Substitutions in a nanobody against acyl carrier protein

The target is an acyl carrier protein from Bacteroidota.

Target sequence: MERKEVFEKLNEIFRDVLDNEEIELNDNTCADDIEEWTSLTHIQLIVEIEKTLKLRFTSEEILEWNNVGEMVDSILAK

Starting nanobody: QVQLVESGGGLVQAGGSLRLSCAASGSTSSIETVGWYRQAPGKERELVAAIDPSDGSTYYADSVKGRFTISRDNAKNTVYLQMNSLKPEDTAVYYCAAFLGRPYKAYWGQGTQVTVSS

The predicted pose of the binder on its target:
């Protein structure tokens, strides 16, 4: 998967799960940038990403991300 | 530091009910979300339900919607999972998890076995 394609899929997932069609992710996007991105919705986002991309994150991966760029790096390393 | 203790697991026949409890102690003021996860033998861990204690918002996995209810007693720092209409495929070790702010930090309980016989 190309990095651009991952961002496109994540944009779709975030917009749907967070119910905010204006979301446009970049490498530096973090939870503080998006009001709807809370601890609960983080869990929902992870579930939907794992389902859609058919992958599994470890607990350590999920807790180490500081921004979307690091999340995308984890996805591409799969 | 947060400690989580699950209870309420056991053996039950299909169609039966169980109520799981997750009691939190320690520095509980930082908890932002509590979730229940389960792991069946040979399968990967999966989210079952979660609750945001600040506004009462909940999430349920499709496989349990309409059968399971997550709730919280903030005065007791305890989260419950009411499991009704249990099926053999619900057999698993159930874990509660407490999720804290940034970076997202989680504390896990020891797990409680739920076995549903046919």
């Amino acid at each position: 998967m190309e990095r651009k394609e991952v961002f496109e899929k994540l944009n779709e997932i975030f917009r749907d799960v967070l119910d905010n069609e204006e979301i446009e992710l970049n490498d530096n996007t973090c939870a503080d940038d998006i009001e709807e991105w809370t601890s609960l919705t983080h869990i929902q986002l992870i579930v939907e990403i794992e389902k859609t991309l058919k992958l599994r994150f470890t607990s350590e991966e999920i807790l180490e991300w500081n921004n979307v760029g690091e999340m995308v790096d984890s996805i591409l390393a799969k | 530091q947060v400690q989580l203790v699950e209870s309420g697991g056991g053996l039950v026949q299909a169609g039966g009910s169980l109520r799981l409890s997750c009691a939190a102690s320690g520095s509980t003021s930082s908890i932002e979300t509590v979730g229940w996860y389960r792991q069946a033998p040979g399968k990967e861990r999966e989210l079952v339900a979660a609750i945001d204690p600040s506004d009462g918002s909940t999430y349920y996995a499709d496989s349990v919607k309409g059968r399971f209810t997550i709730s919280r007693d903030n005065a007791k720092n305890t989260v419950y999972l009411q499991m009704n209409s249990l099926k053999p495929e619900d057999t698993a070790v159930y874990y509660c998890a407490a999720f804290l702010g940034r970076p997202y930090k989680a504390y896990w309980g020891q797990g409680t076995q739920v076995t549903v016989s046919s």

All structures and binding outcomes described here are computed predictions, not laboratory measurements.

1. The first round tries Asp52Tyr in the nanobody's CDR2 loop (numbering is sequential along each chain). The reference, meaning the best design so far, is the starting nanobody, which has no dependable placement on the target, so the contacts of Asp52 are unknown. The variant underperforms in silico and is dropped. Its placement is also uncertain, leaving no contacts to explain the result.

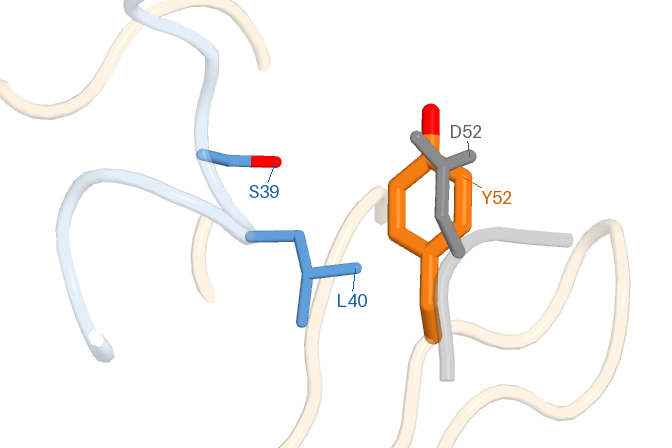
Asp52Tyr near target Ser39 and Leu40, with the old side chain in gray, the new one in orange and target residues in blue. These views use one predicted model apiece and draw its polar contacts as dashes; the text goes by what most predictions agree on, which may be fewer bonds.

2. Thr33Tyr/Tyr59His enlarges a CDR1 side chain and puts a smaller, more polar ring in CDR2. Neither original residue has known partners yet. The pair is predicted to bind worse than the reference. The nanobody still finds no clear position, and the effects of the two substitutions cannot be separated.

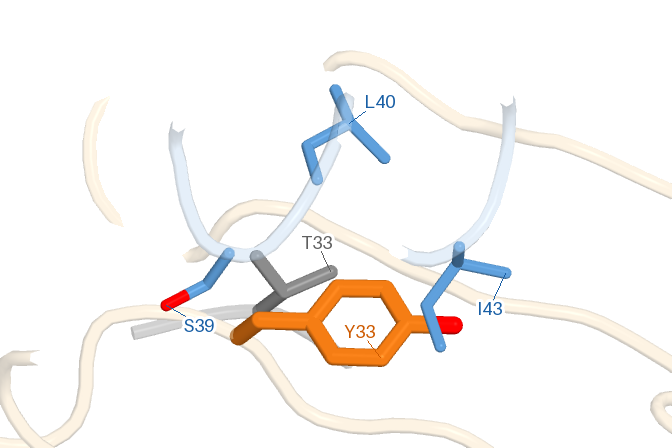
Thr33Tyr with target Ser39, Leu40 and Ile43.

3. Glu32Ser/Leu100Gly shortens an acidic CDR1 residue and removes a hydrophobic side chain from CDR3, both with unknown contacts. This design underperforms in silico, so the starting sequence remains the reference. With no reliable complex to inspect, the cause stays open.

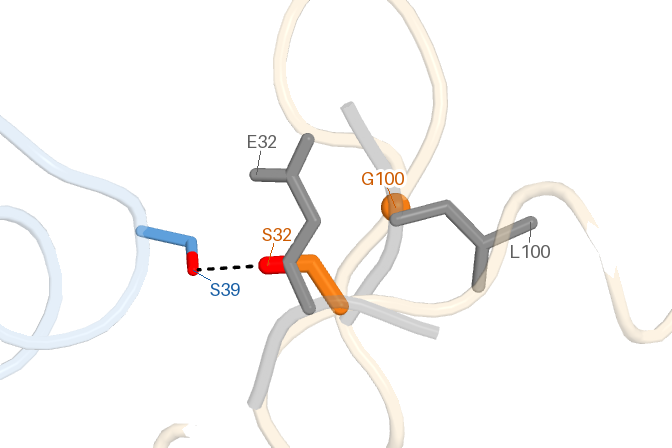
Glu32Ser/Leu100Gly with target Ser39.

4. Asp52Ser replaces the CDR2 aspartate, whose partners are still undefined, with a small, neutral residue. The variant is predicted to bind better and becomes the reference. The nanobody now adopts a credible position, in which Ser52 only grazes target Leu40. Shedding a charge beside a hydrophobic residue may be what helps, and since the neutral but bulky tyrosine did worse, small size probably matters too.

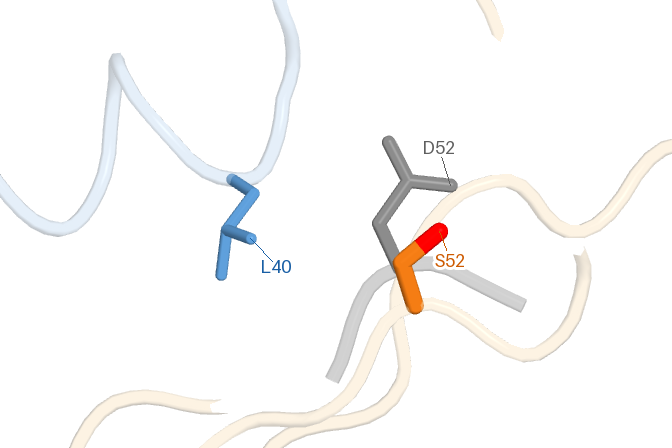
Asp52Ser beside target Leu40.

5. Glu32Tyr changes a CDR1 glutamate that, in the new reference, hydrogen-bonds to target Ser39. Predicted binding is far worse, and the glutamate stays. The variant can no longer be placed with confidence. A carboxylate is a good acceptor for a serine hydroxyl, and a large, rigid phenol probably cannot reproduce that geometry.

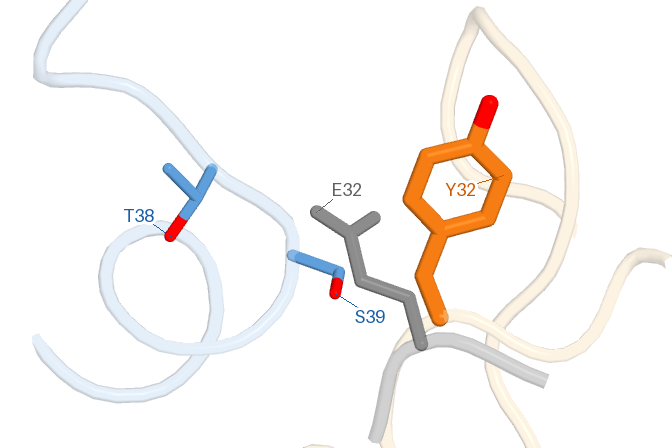
Glu32Tyr with target Thr38 and Ser39.

6. Phe99Met alters a CDR3 residue whose ring rests against Ile43 and Leu63, both in helices of the target. The variant underperforms the reference by a wide margin in silico. Its binding position becomes unclear. Methionine is hydrophobic too, so the loss suggests that this patch needs the breadth and rigidity of a ring.

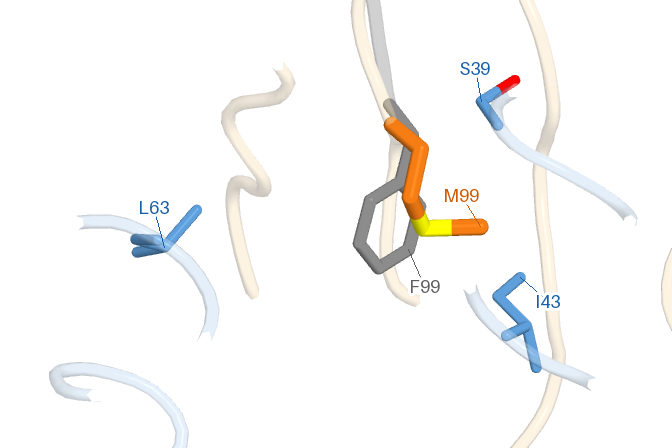
Phe99Met with target Ser39, Ile43 and Leu63.

7. Tyr104Phe removes a hydroxyl from CDR3. The tyrosine lies against target Ala31, Thr38 and Ser39 and hydrogen-bonds to the backbone of target Trp37. The variant is predicted to bind far better and becomes the reference. Phe104 gives up the hydrogen bond but extends its packing to target Trp37 and His42. Elsewhere, binder Glu32 gains a hydrogen bond to the target's Ser39 backbone, while binder Arg102 gains one to the Ile34 backbone and a salt bridge with target Asp32. Without its hydroxyl, the ring may settle more snugly and draw its neighbors closer.

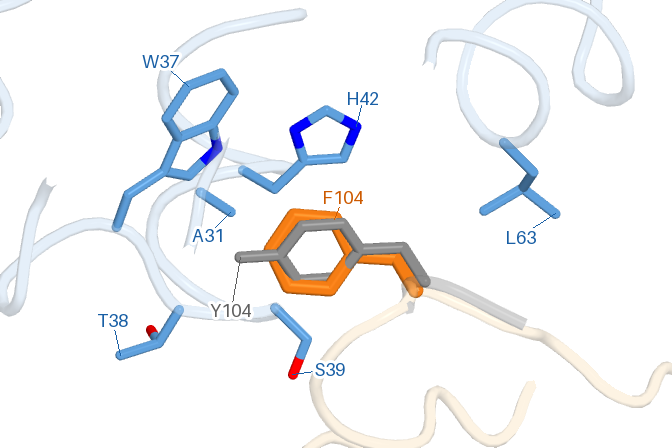
Tyr104Phe among target Ala31, Trp37, Thr38, Ser39 and His42.

8. Glu32Tyr/Phe99Leu replaces both the glutamate that bonds to the side chain and backbone of target Ser39 and the ring that covers target Ile43 and Leu63. In silico, the pair badly underperforms and is discarded. No trustworthy complex emerges. Glu32Tyr was already damaging alone, so this round says little about the leucine.

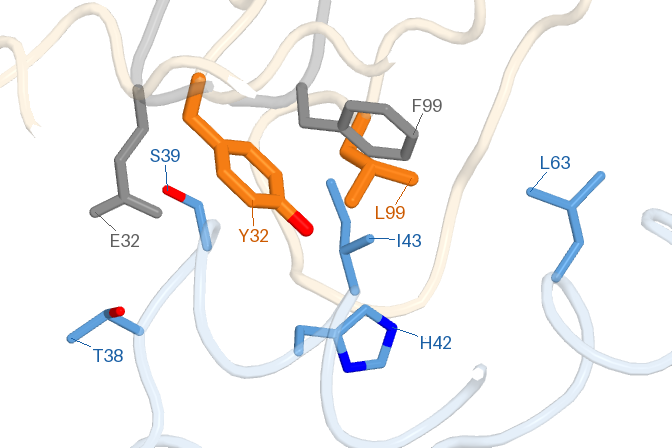
Glu32Tyr/Phe99Leu with target Thr38, Ser39, His42, Ile43 and Leu63.

9. Thr33Lys puts a long, charged side chain in CDR1. The threonine nestles against target Ser39 and Leu40, hydrogen-bonding to the serine and to the leucine's backbone. The design is predicted to bind far worse, so Thr33 is kept. With lysine, the nanobody loses its defined position, probably because this close fit calls for a short side chain with a hydroxyl near the main chain.

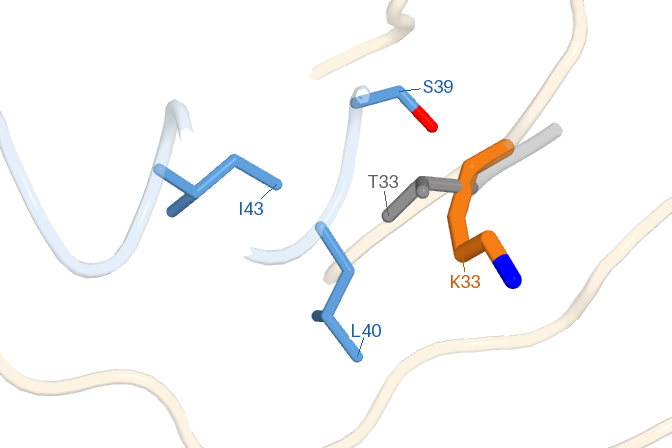
Thr33Lys with target Ser39, Leu40 and Ile43.

10. Pro53Ile/Tyr59Trp makes two changes in CDR2. The proline has no consistent contact with the target, while the tyrosine leans on Gln44 and Val47 of a target helix. The pair outperforms the reference in silico, and both substitutions are carried forward. Trp59 keeps the same partners, Ile53 finds no lasting ones, and a salt bridge between binder Asp62 and target Lys51 disappears. The larger ring may cover the helix better, or removing proline may relax the loop, but neither can be credited alone.

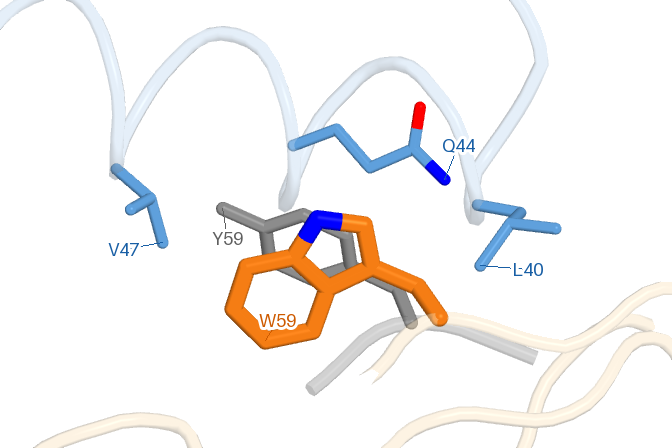
Tyr59Trp with target Leu40, Gln44 and Val47.

11. Phe99Leu now comes on its own, replacing the ring that spans target Ile43 and Leu63. Modelled binding is far worse, and the reference stands. Leu99 touches target Ser39 and Ile43 but not Leu63, and binder Arg102 loses its hydrogen bond to the target's Ile34 backbone. Leucine seems too short to bridge the patch, and the disturbance may spread along CDR3.

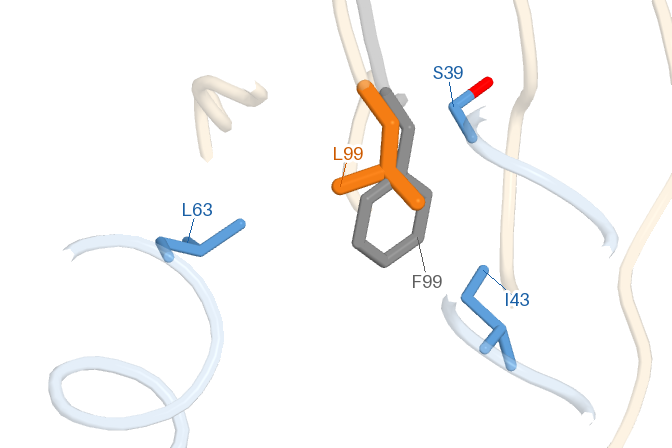
Phe99Leu with target Ser39, Ile43 and Leu63.

12. Ser57Phe/Phe99Met adds a ring in CDR2, where serine just brushes target Leu40, and removes the one over target Ile43 and Leu63. The combination heavily underperforms in silico and is set aside. Its placement is too uncertain to yield contacts. Phe99Met alone could account for that, so the effect of Phe57 is unknown.

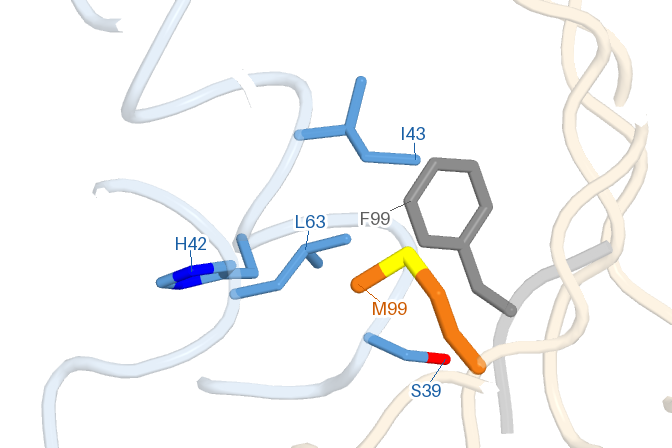
Phe99Met with target Ser39, His42, Ile43 and Leu63.

13. Thr33Ala/Phe104Tyr trims the threonine that bonds to target Ser39 and Leu40, and restores the hydroxyl on the ring lying against target Ala31, Trp37, Thr38, Ser39 and His42. This variant is predicted to bind far worse than the reference. It has no settled position on the target. Both changes plausibly contribute, since alanine cannot make side-chain hydrogen bonds and tyrosine was the poorer choice in round 7.

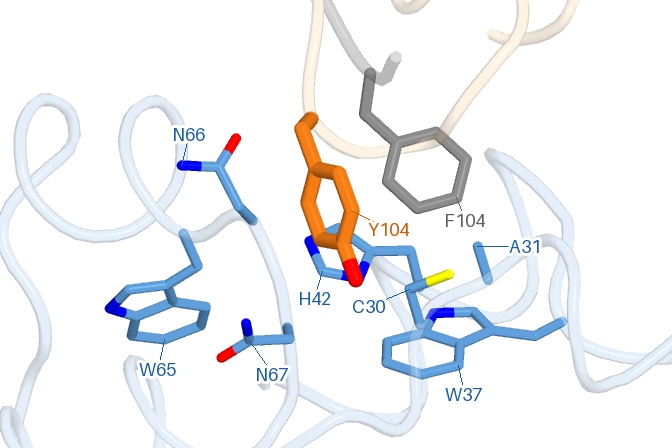
Phe104Tyr with target residues including Ala31, Trp37, His42 and Trp65.

14. Phe99Thr puts a small, polar residue in place of the ring contacting target Ile43 and Leu63. It underperforms sharply in silico and is not kept. The prediction no longer settles on a binding position. Like methionine and leucine, threonine lacks a broad, flat face, and its hydroxyl is probably a poor match for two aliphatic side chains.

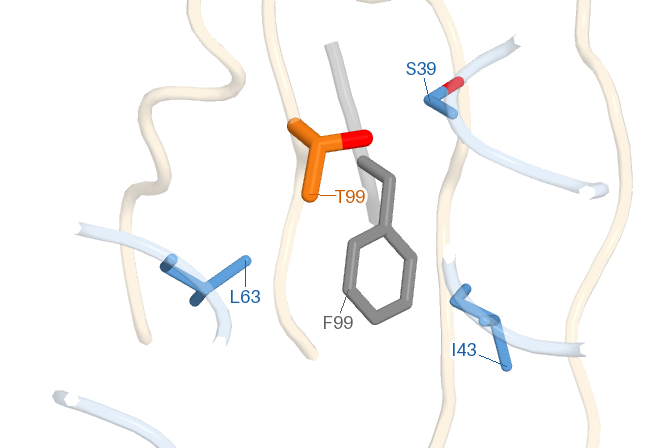
Phe99Thr with target Ser39, Ile43 and Leu63.

15. Ser52Ile/Phe99Thr repeats that change over target Ile43 and Leu63 and also enlarges the serine that skims target Leu40. Predicted binding is again far worse, leaving the reference in place. No contacts can be read reliably. Extra hydrophobic bulk in CDR2 evidently does not make up for losing Phe99, though the isoleucine's own effect is hidden.

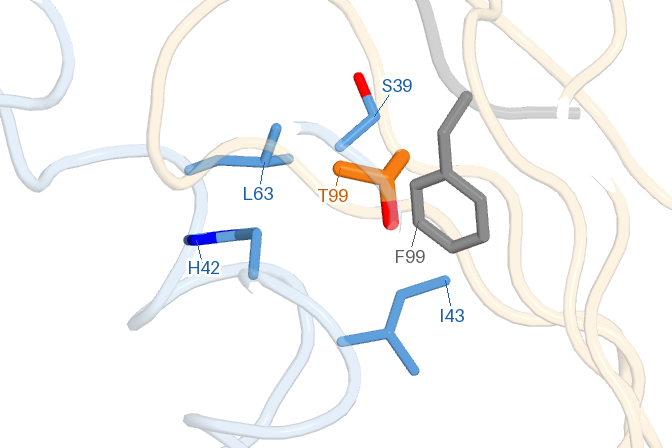
Phe99Thr with target Ser39, His42, Ile43 and Leu63.

16. Arg102Lys exchanges one positive CDR3 residue for another. The arginine hydrogen-bonds to the target backbone at Ala31, Ile34 and Trp37, lies along target Ala31 and Asp32, and forms a salt bridge with the latter. The variant performs about the same in silico, and the reference is retained. Lysine preserves the hydrogen bonds and packing without the salt bridge, while binder Arg45 gains a backbone hydrogen bond to target Arg56. The salt bridge may be worth little, or the new bond may offset its loss.

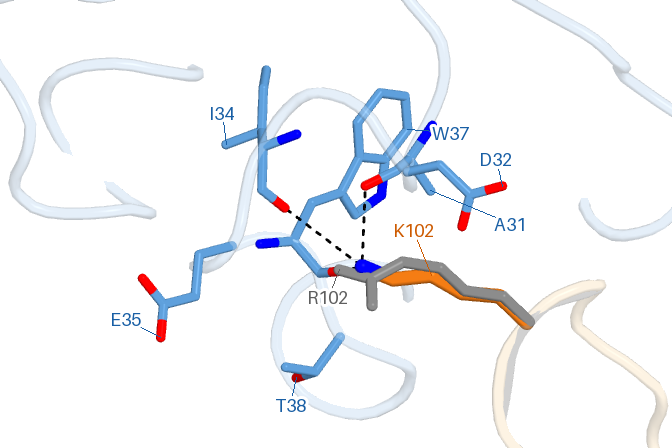
Arg102Lys with target residues including Ala31, Asp32, Ile34 and Trp37.

17. Arg102Phe/Lys105Asp removes two positive charges from CDR3 and adds a negative one. The arginine holds the target's backbone and Asp32 as just described, whereas the lysine has no regular partner. The pair outperforms the reference in silico and takes its place. Phe102 trades the polar bonds for packing against target Cys30, Ala31, Asp32 and Asn66. Asp105 makes only glancing contact with target Leu63, and binder Glu32 now also presses against target Ser39. Burying surface under a ring may be worth more than bonds that water can also supply, but the change in charge could contribute as well.

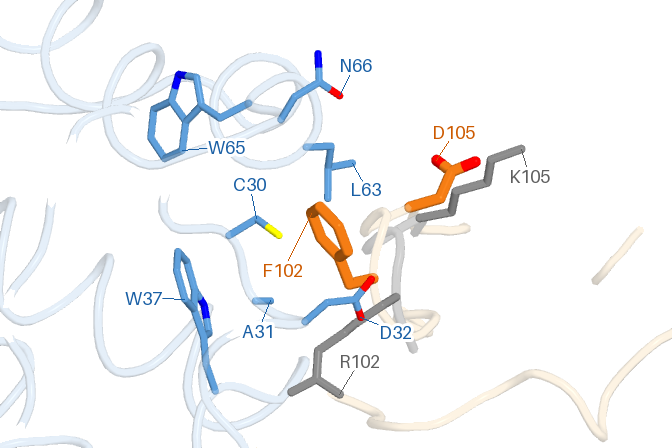
Arg102Phe/Lys105Asp with target residues including Cys30, Ala31, Asp32, Leu63 and Asn66.

18. Leu100Thr/Ala106Phe changes two CDR3 residues, a leucine in light contact with target Ser39 and an alanine resting on target Leu63. The design is predicted to bind far worse and is dropped. Thr100 remains marginal, while Phe106 contacts target Ser59 and Leu63, and binder Phe99 loses its hold on Leu63. The new ring may crowd Phe99 away, although the threonine's part is not tested separately.

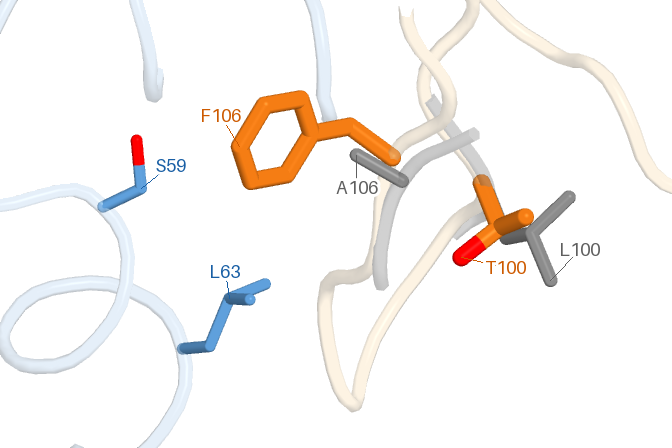
Leu100Thr/Ala106Phe with target Ser59 and Leu63.

The best design overall comes from round 17 and carries Asp52Ser/Pro53Ile/Tyr59Trp/Arg102Phe/Tyr104Phe/Lys105Asp. It is predicted to bind far better than the starting nanobody, and its interface is modelled with confidence.

Final nanobody: QVQLVESGGGLVQAGGSLRLSCAASGSTSSIETVGWYRQAPGKERELVAAISISDGSTWYADSVKGRFTISRDNAKNTVYLQMNSLKPEDTAVYYCAAFLGFPFDAYWGQGTQVTVSS

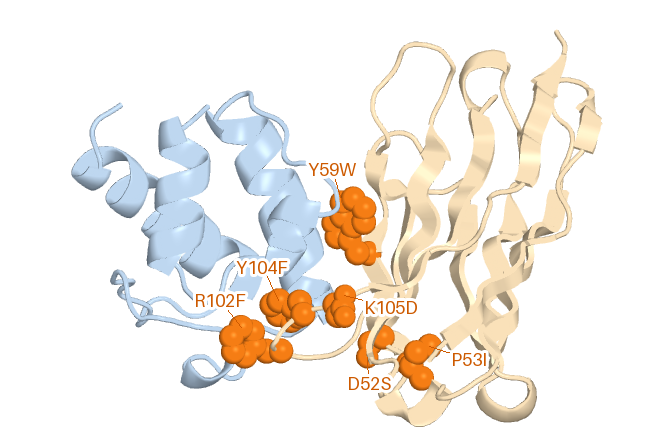
The final complex, with the target in pale blue, the nanobody in pale orange and side chains that differ from the start as orange spheres.

Against this target, the predictions favor an aromatic CDR3 alongside a polar CDR1. Binder position 99 prefers phenylalanine to span target Ile43 and Leu63, and position 104 prefers phenylalanine over tyrosine beside target Trp37 and His42. Binder Glu32 and Thr33 supply the hydrogen bonds around target Ser39 and Leu40. Position 102 is more tolerant, accepting arginine or lysine and doing best as phenylalanine paired with Asp105.

In CDR2, the predictions favor a small, neutral residue at 52 and, together with Ile53, tryptophan at 59 over target Gln44 and Val47. The unchanged framework completes the interface, with binder Glu44 and Arg45 at target Arg56, Leu47 on target Ile43 and Val47, and Trp108 on target Ser59.

The predictions argue against methionine, leucine or threonine at binder position 99, tyrosine at 32, 52 or 104, and lysine at 33. Position 106 is probably best kept small, leaving Phe99 room to reach target Leu63.